Target, a copper-transporting P-type ATPase (possibly a single domain of it): MYTILMKHIDPVCGMVVKEETAKGTYEYKGTTYYFCSESCLNAFKADPEKYLKEGPMGHMPQEEK
Starting design, an antibody Fv with a heavy chain (HC) and a light chain (LC): VH: QVQLVQSGAEVKKPGSSVKVSCKASGGSVDSFGVSWVRQAPGQGLEWMGWILAAFDIINYAQKFQGRVIITADESSNTAYMELNSLKSEDTAVYYCAKNTLFYDPSSEKIYATYFDIWGQGTMVTVSS VL: DIVLTQTPLSLPVSLGDQASISCRSSQSLVDSDGRTFLHWYLQKPGQSPKLLIYKVSNRASGVPDRFSGSGSGTDFTLKISRVEAEDLGVYFCSQSLLNTNPTFGAGTKLELK

Modelled complex:
Amino acid sequence: MYTILMKHIDPVCGMVVKEETAKGTYEYKGTTYYFCSESCLNAFKADPEKYLKEGPMGHMPQEEK
Amino acid sequence: QVQLVQSGAEVKKPGSSVKVSCKASGGSVDSFGVSWVRQAPGQGLEWMGWILAAFDIINYAQKFQGRVIITADESSNTAYMELNSLKSEDTAVYYCAKNTLFYDPSSEKIYATYFDIWGQGTMVTVSS
Amino acid sequence: DIVLTQTPLSLPVSLGDQASISCRSSQSLVDSDGRTFLHWYLQKPGQSPKLLIYKVSNRASGVPDRFSGSGSGTDFTLKISRVEAEDLGVYFCSQSLLNTNPTFGAGTKLELK
């Protein structure tokens, strides 16, 4: 058995995320998306079409502040 | 938040080379694309090329093909731009900038979009 | 390469004025999925450029709502509803259309008069 390491683009922040270290996943219209943070996951779940049409915001939607 | 800090100003003679560093903090250089953009005094912005190290993607603008080398070093979290065979018209401020990435599953392509974070710039002066 | 033509190149204003900056592209910036790849940057004196608007009309984080972008295809506009002192500097439009190199307009200097 061998492990396959996969890399994806977080659709919210527009950064590379590895499957092994992703903080979450979400399936939308037959595609599984991977997220670098719970903030990115929650933002995408709330409005997937925003990020798919307009593209990423360039940073994580932080819960702080 | 990602920050990009560049190496200091350089004064070079024609025919020499310069290598500018761009150290990332608040994120790994493997997590985003890094572009290099220059601005000659009193002039606009000119894209030189980029690297997406996580996917082994490197592209150069045709004008710089053969003179520019863009690399990234994961262990130091630093990207580099080397420009060879310097001329006086290469006098400019050189910026590194983080590319926001977009993956479109319908086209199966990764796009480098806009530049969301910029380094402070590195002045390179080429004079005889 | 895609040419972006900005007008005006210099825009003298008084604080509180409305300001409007135009960017015209040599070809459509719309991809096959209808997404438009036109962005705006502000370079304040002595600073690096900073993202202002991405994909025509989306404000970057921390950008006040007095900034708005509009346009389609080849013609785009950046508007400032009430100019403040911190808005002074050079505004660049930029494109990131797929299968082309990124390019920038020549810039519009917003300055006091």

Residues were numbered sequentially along each chain, so the numbers do not follow an antibody numbering scheme. The site combined three surfaces of the target. Strand residues Lys7, Ile9, Gly14, Met15 and Val16 offered a largely greasy patch with exposed backbone. A loop running from Gly55 to Gly58 offered more backbone, along with Pro56 and Met57. Lys53 and Glu54, at the end of a helix, added charge.

In the starting design, the heavy chain covered the strands and most of the loop. HC Phe55 lay against Lys7, Ile9 and Val16, while HC Leu101 covered Ile9 and paired backbone to backbone with Gly14. HC Tyr114 hydrogen-bonded through its side chain to the loop backbone. The light chain sat over the helix end, where LC Arg35 rested on Lys53 and LC Lys55 met Glu54.

Structures and outcomes alike were computed by a model, and nothing here was measured in an assay. Each mutant was compared with the running best, which at first was the starting design.

## Trial 1: HC F32P

With F32P, predicted binding weakened greatly, and the starting design remained the running best. HC Phe32 sits in CDR-H1, where it made only slight contact with the target's Met15 and Val16. The mutant had no reliably predicted placement on the target, so its new contacts could not be read. Losing such a light touch hardly explains so large a drop. Proline's rigid ring may instead have disturbed the loop, though this is an inference.

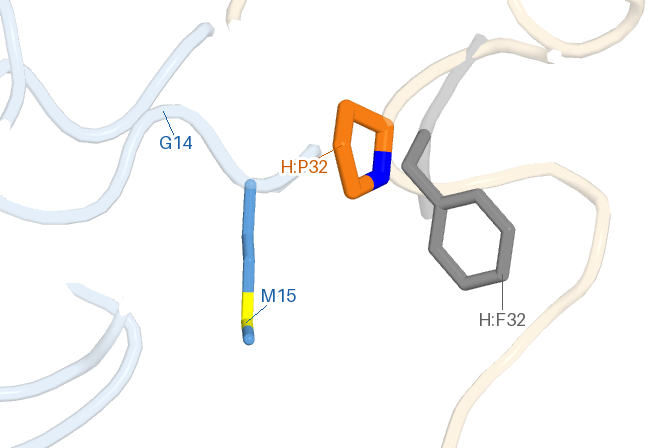
Close-up of HC F32P, with the old side chain in gray, the new one in orange, and target residues Gly14 and Met15 in blue. Here and below, any dashes link polar atoms that lie close in one sampled model; a bond that most other predictions lack is treated as absent in the text.

## Trial 2: HC F55N + LC R35Y

Binding to the target under F55N + R35Y was predicted to be badly impaired, so neither substitution was kept. HC Phe55, in CDR-H2, had covered Ile9, Val16 and the side chain of Lys7. LC Arg35, in CDR-L1, had rested on Lys53. No dependable arrangement was predicted for the double mutant. Replacing a large aromatic side chain with small, polar asparagine probably suited the greasy strand patch poorly, but the two substitutions came together and the loss cannot be divided between them.

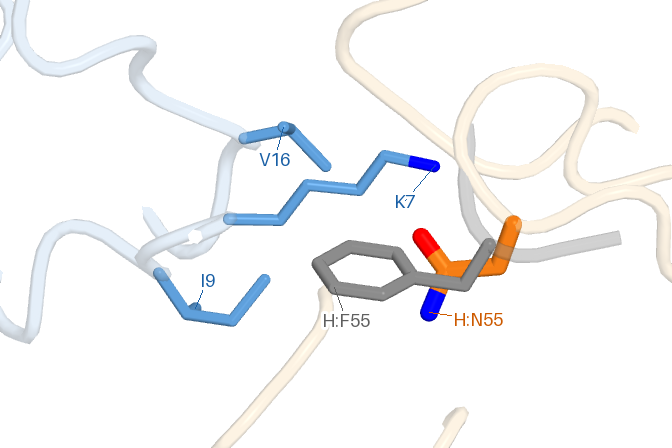
Close-up of HC F55N, with target residues Lys7, Ile9 and Val16.

## Trial 3: LC K55H

Were the binder to take on K55H, the predicted result would be an improvement in binding, and this mutant became the running best. LC Lys55, in CDR-L2, had hydrogen-bonded through its side chain to the backbone of Lys53 and Glu54 while also lying against Glu54. Histidine kept the contact with Glu54 but lost both hydrogen bonds. Elsewhere, HC Phe102 gave up its contact with Gly55. The listed contacts therefore do not explain the gain; on their own they might have suggested the opposite.

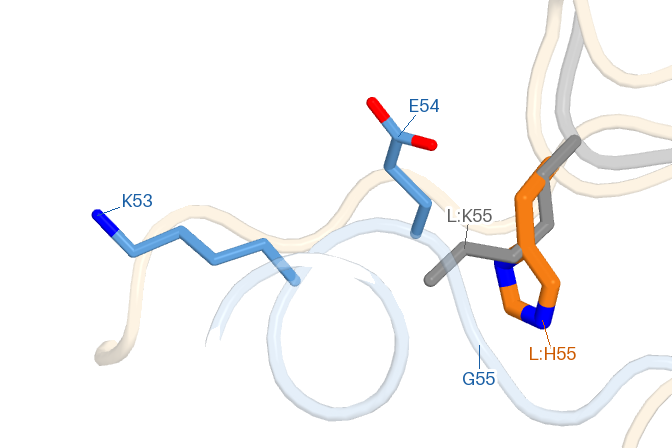
Close-up of LC K55H, with target residues Lys53, Glu54 and Gly55.

## Trial 4: LC S61T

The predicted change in binding for S61T was essentially none, and the running best, now carrying LC His55, stayed in place. LC Ser61, also in CDR-L2, lay against the target's His59. Threonine held that contact and added a hydrogen bond to the same histidine. The two side chains are close in size and both carry a hydroxyl group, which may be why the exchange mattered so little.

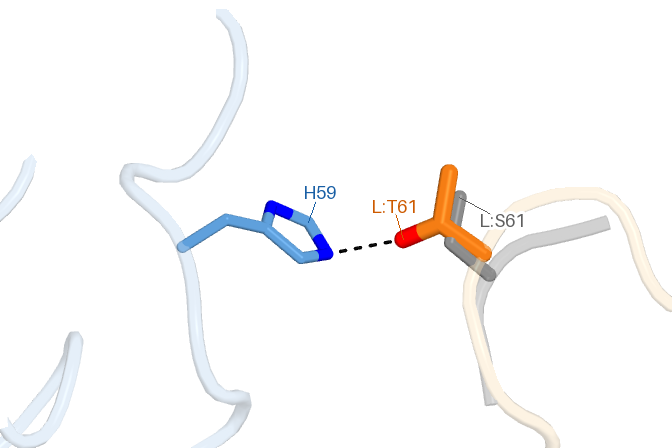
Close-up of LC S61T, with target residue His59.

## Trial 5: HC L101H + HC P105Y

With L101H + P105Y, predicted binding weakened greatly, and the pair was dropped. Both residues belong to CDR-H3. HC Leu101 had covered Ile9 and paired with Gly14 through the backbone; histidine preserved both contacts and added a side-chain hydrogen bond to Gly14's backbone. HC Pro105 had touched Thr31, and tyrosine reached Tyr33 as well. On contacts alone, the mutant looked richer, so they do not account for the loss. One possibility is that histidine, being more polar than leucine, was a poorer match for Ile9, but the trial does not separate the two substitutions.

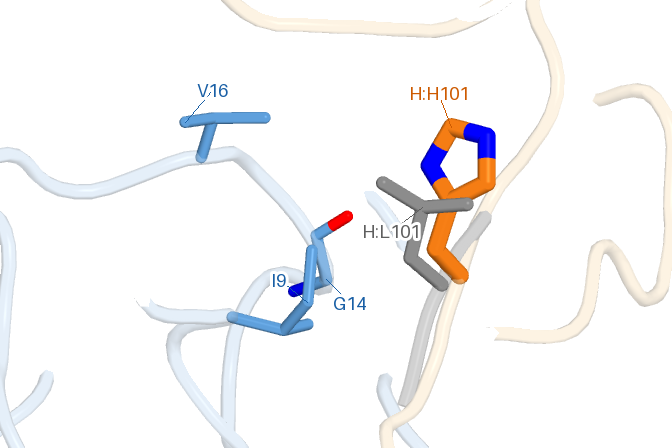
Close-up of HC L101H, with target residues Ile9, Gly14 and Val16.

## Trial 6: HC Y114W

Binding to the target under Y114W was predicted to be impaired, and the running best kept its tyrosine. In that design, the side chain of HC Tyr114, in CDR-H3, hydrogen-bonded to the backbone of Pro56, Met57 and Gly58. Tryptophan lay against Pro56 but made none of those hydrogen bonds. The light chain partly compensated: LC Arg35 gained a hydrogen bond to Leu52's backbone and LC His55 one to Glu54's, while LC Tyr54 lost its contact with Met57. The likeliest reason for the decline is the loss of polar contact with the loop, which another aromatic ring did not replace.

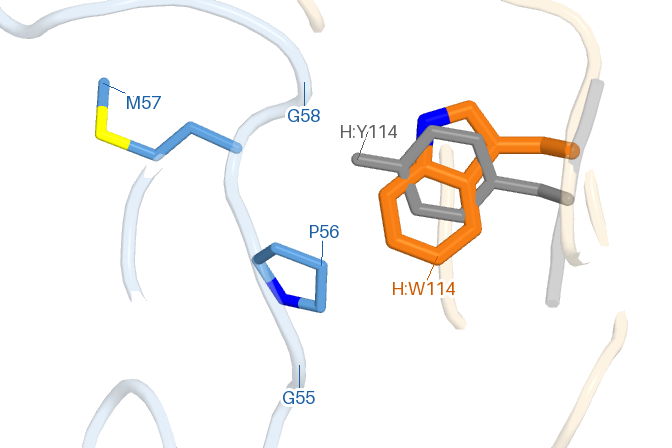
Close-up of HC Y114W, with target residues Gly55, Pro56, Met57 and Gly58.

## Trial 7: HC Y114P

Were the binder to take on Y114P, the predicted result would be a loss of binding, so the running best again went forward unchanged. Proline, at the same CDR-H3 position, made no lasting contact with the target, and all three of tyrosine's hydrogen bonds to the loop backbone disappeared. LC Ser61 also lost its contact with His59. Proline's side chain is small and cannot hydrogen-bond, which fits the idea that this position served the loop through a polar group.

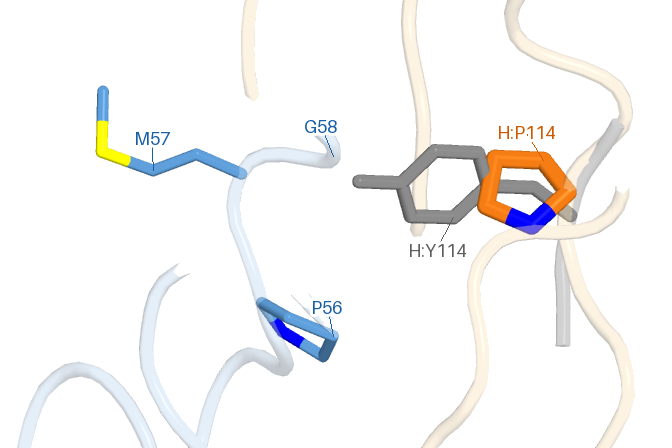
Close-up of HC Y114P, with target residues Pro56, Met57 and Gly58.

## Trial 8: LC S61Q

The predicted change in binding for S61Q was again negligible, and LC Ser61 was retained. Glutamine is longer than serine but likewise polar and uncharged. It stayed against His59, just as serine had, and formed no listed hydrogen bond. With the contact essentially the same, a similar outcome is unsurprising; the extra length seems to have found nothing useful to touch.

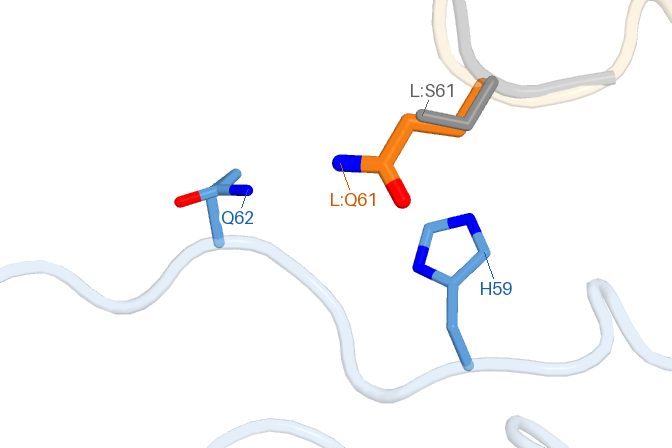
Close-up of LC S61Q, with target residues His59 and Gln62.

## Trial 9: HC K98Y + LC H55N

With K98Y + H55N, binding was predicted to weaken, and both substitutions were left behind. HC Lys98, in CDR-H3, had rested on Met15 while its side chain hydrogen-bonded to Gly58's backbone. Tyrosine made only faint contact with Cys13 and Met15. On the light chain, asparagine exchanged histidine's contact with Glu54 for a hydrogen bond to that residue's backbone. HC Asp116 gained a hydrogen bond to His59's backbone, but HC Thr100 lost its contact with Pro56. The loss of lysine's two contacts may have contributed, yet the paired trial cannot show which substitution did the harm.

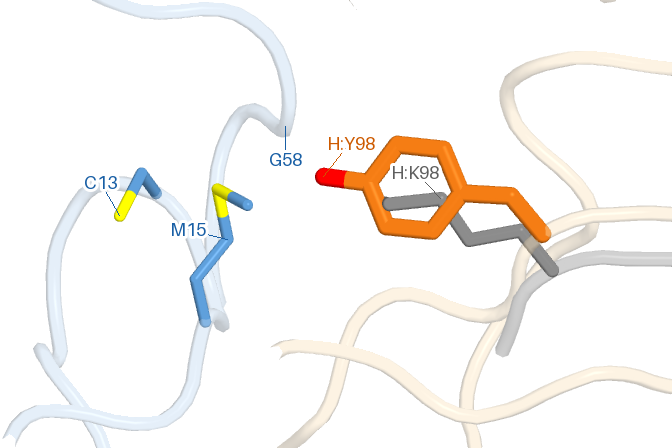
Close-up of HC K98Y, with target residues Cys13, Met15 and Gly58.

## Trial 10: HC L101W

Binding to the target under L101W was predicted to be severely impaired, so HC Leu101 stayed. The whole binder shifted on the target. Tryptophan left Ile9 and lost the backbone pairing with Gly14, settling instead against Gly14, Pro56, Met57 and Met60, with a side-chain hydrogen bond to Gly14's backbone. HC Ser31, Phe32 and Phe102 picked up contacts with Val16, Met15 and Gly55 respectively. In return, HC Lys98 lost its hydrogen bond to Gly58, and HC Thr100 came away from Pro56 and Gly58. Tryptophan is much bulkier than leucine, and it probably did not fit the space without moving the binder.

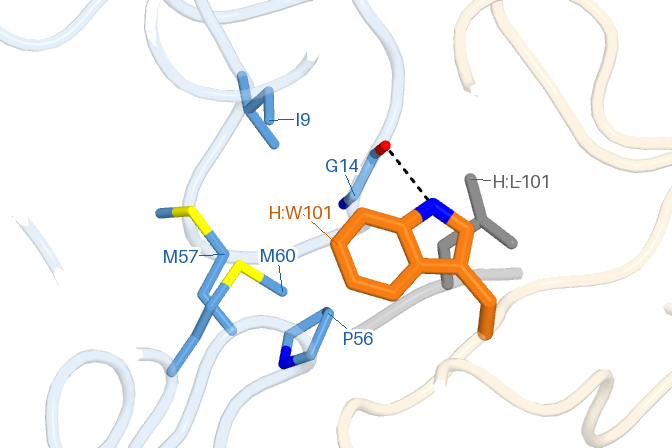
Close-up of HC L101W, with the old binder laid onto the new pose and target residues Ile9, Gly14, Pro56, Met57 and Met60.

## Trial 11: HC S31R

Were the binder to take on S31R, the predicted result would be an improvement in binding, and arginine joined LC His55 in the running best. HC Ser31, in CDR-H1, had paired with Val16 only through the backbone. Arginine kept that pairing, added a side-chain hydrogen bond to Val16's backbone, and lay against Met15. The gain plausibly came from a longer side chain reaching target surface that serine was too short to use.

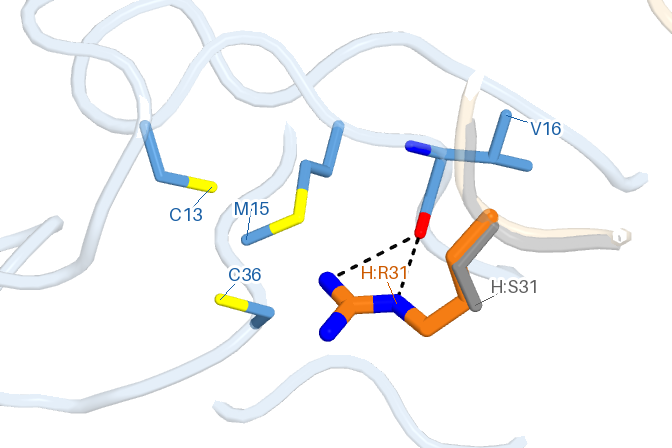
Close-up of HC S31R, with target residues Cys13, Met15, Val16 and Cys36.

## Trial 12: HC Y103W + HC Y114Q

The predicted change in binding for Y103W + Y114Q was an increase, and both substitutions entered the running best. HC Tyr103, in CDR-H3, had covered Ile9; tryptophan covered Ile9 and also reached Thr31 and Tyr33. At position 114, glutamine kept a side-chain hydrogen bond to Pro56's backbone but not those to Met57 and Gly58. The larger aromatic surface of tryptophan is a reasonable source of the gain. Still, the substitutions were never tested apart, so glutamine cannot be called better than tyrosine on this evidence.

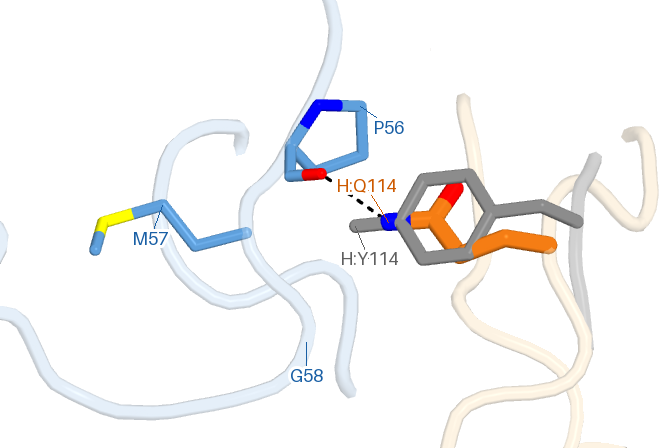
Close-up of HC Y114Q, with target residues Pro56, Met57 and Gly58.

## Trial 13: LC S61D

With S61D, predicted binding held steady, and serine remained in the running best. Aspartate introduced a negative charge at this CDR-L2 position. It stayed against His59 and gained a hydrogen bond to it, much as threonine had. Once more the added bond brought no clear predicted benefit, suggesting that this contact contributed little to the interface.

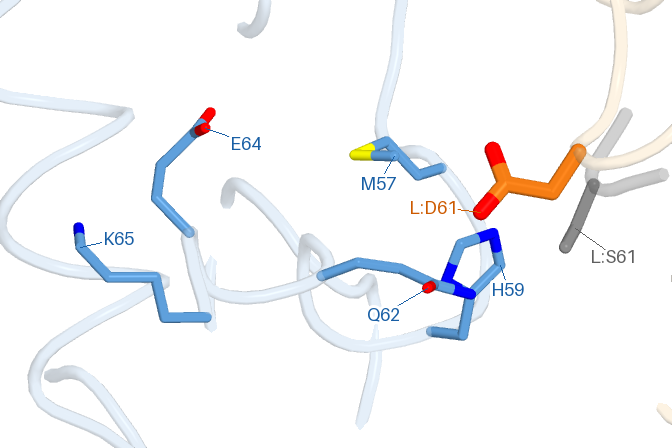
Close-up of LC S61D, with target residues Met57, His59, Gln62, Glu64 and Lys65.

## Trial 14: HC D30I

Binding to the target under D30I was predicted to be badly impaired, and HC Asp30 was kept. This CDR-H1 residue had only grazed Val16. The mutant's position on the target could not be predicted with confidence, so there were no new contacts to compare. The slight original contact does not explain the size of the loss. Isoleucine replaces a charged side chain with a greasy one, which may have upset the loop itself, but nothing in the contacts confirms that.

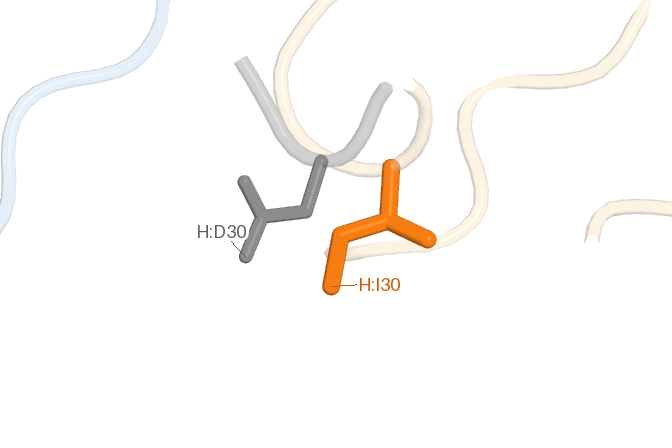
Close-up of HC D30I, with the mutant laid onto the earlier design's pose and no target residue close enough to be drawn.

## Trial 15: HC R31F

Were the binder to take on R31F, the predicted result would be no real change in binding, so arginine stayed. Phenylalanine preserved the backbone pairing with Val16. It lost arginine's side-chain hydrogen bond and its contact with Met15, but lay against Val16 and Lys18 instead. One set of contacts seems to have made up for the other, which suggests that reach mattered here more than charge.

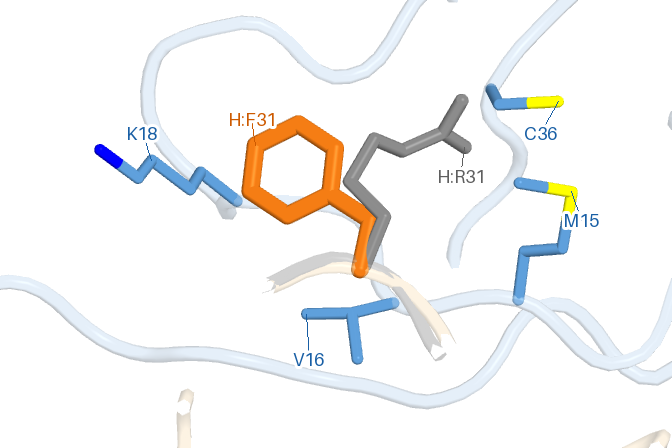
Close-up of HC R31F, with target residues Met15, Val16, Lys18 and Cys36.

## Trial 16: LC D33Y + LC N58R

The predicted change in binding for D33Y + N58R was close to none, and neither substitution was carried forward. LC Asp33, in CDR-L1, had hydrogen-bonded to Lys53 through its own backbone. Tyrosine gave that up for a side-chain hydrogen bond to Glu49 and contact with Leu52. LC Asn58, in CDR-L2, had scarcely met Glu54; arginine formed a salt bridge with it but also came near the like-charged Lys50. The attraction and repulsion may have partly cancelled, although the separate effects of the two substitutions remain unknown.

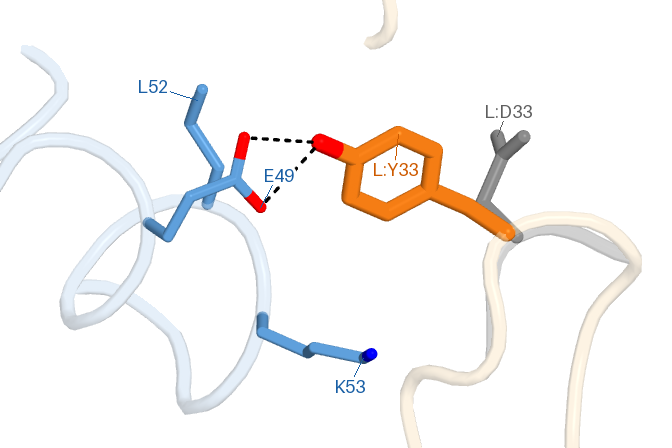
Close-up of LC D33Y, with target residues Glu49, Leu52 and Lys53.

## What this target wants from a binder

The overall best design was the mutant from trial 12, carrying HC S31R, HC Y103W, HC Y114Q and LC K55H. Its predicted binding was far better than that of the starting design.

Final design: VH: QVQLVQSGAEVKKPGSSVKVSCKASGGSVDRFGVSWVRQAPGQGLEWMGWILAAFDIINYAQKFQGRVIITADESSNTAYMELNSLKSEDTAVYYCAKNTLFWDPSSEKIYATQFDIWGQGTMVTVSS VL: DIVLTQTPLSLPVSLGDQASISCRSSQSLVDSDGRTFLHWYLQKPGQSPKLLIYHVSNRASGVPDRFSGSGSGTDFTLKISRVEAEDLGVYFCSQSLLNTNPTFGAGTKLELK

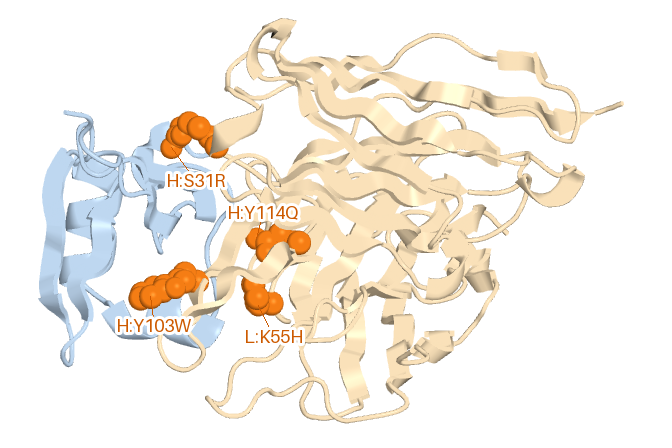
The whole final complex, with the target in pale blue, the binder in pale orange, and the side chains that differ from the start as orange spheres.

The predictions favor a heavy chain that covers the greasy strands and also meets the loop backbone with polar groups. At HC 101, they favor leucine over Ile9: tryptophan was far worse alone, and histidine was far worse alongside another substitution. A broad aromatic residue at HC 103 looks promising, and keeping Phe55 looks prudent, but both lessons come from paired substitutions.

At HC 31, a side chain long enough to reach past the backbone pairing with Val16 is favored. Arginine improved on serine, and phenylalanine did about as well as arginine. At HC 114, the predictions favor a side chain that can hydrogen-bond to the loop around Pro56. Tyrosine and glutamine both did so, whereas tryptophan and proline lost those bonds and fared worse. Lysine at HC 98 made useful-looking contacts with Met15 and Gly58, though its value was not isolated.

On the light chain, histidine at position 55 was preferred to lysine for reasons the contacts do not reveal. Position 61 was tolerant: threonine, glutamine and aspartate all performed about as well as serine, so it is an unpromising place to seek large gains.

The main things to avoid are bulk that displaces HC Leu101, loss of the polar link at HC 114, and careless changes to CDR-H1. HC F32P and D30I were both predicted to be very damaging even though the original residues hardly touched the target. A residue's contact with the target is therefore an incomplete guide to its importance, and an added hydrogen bond is no guarantee of better predicted binding.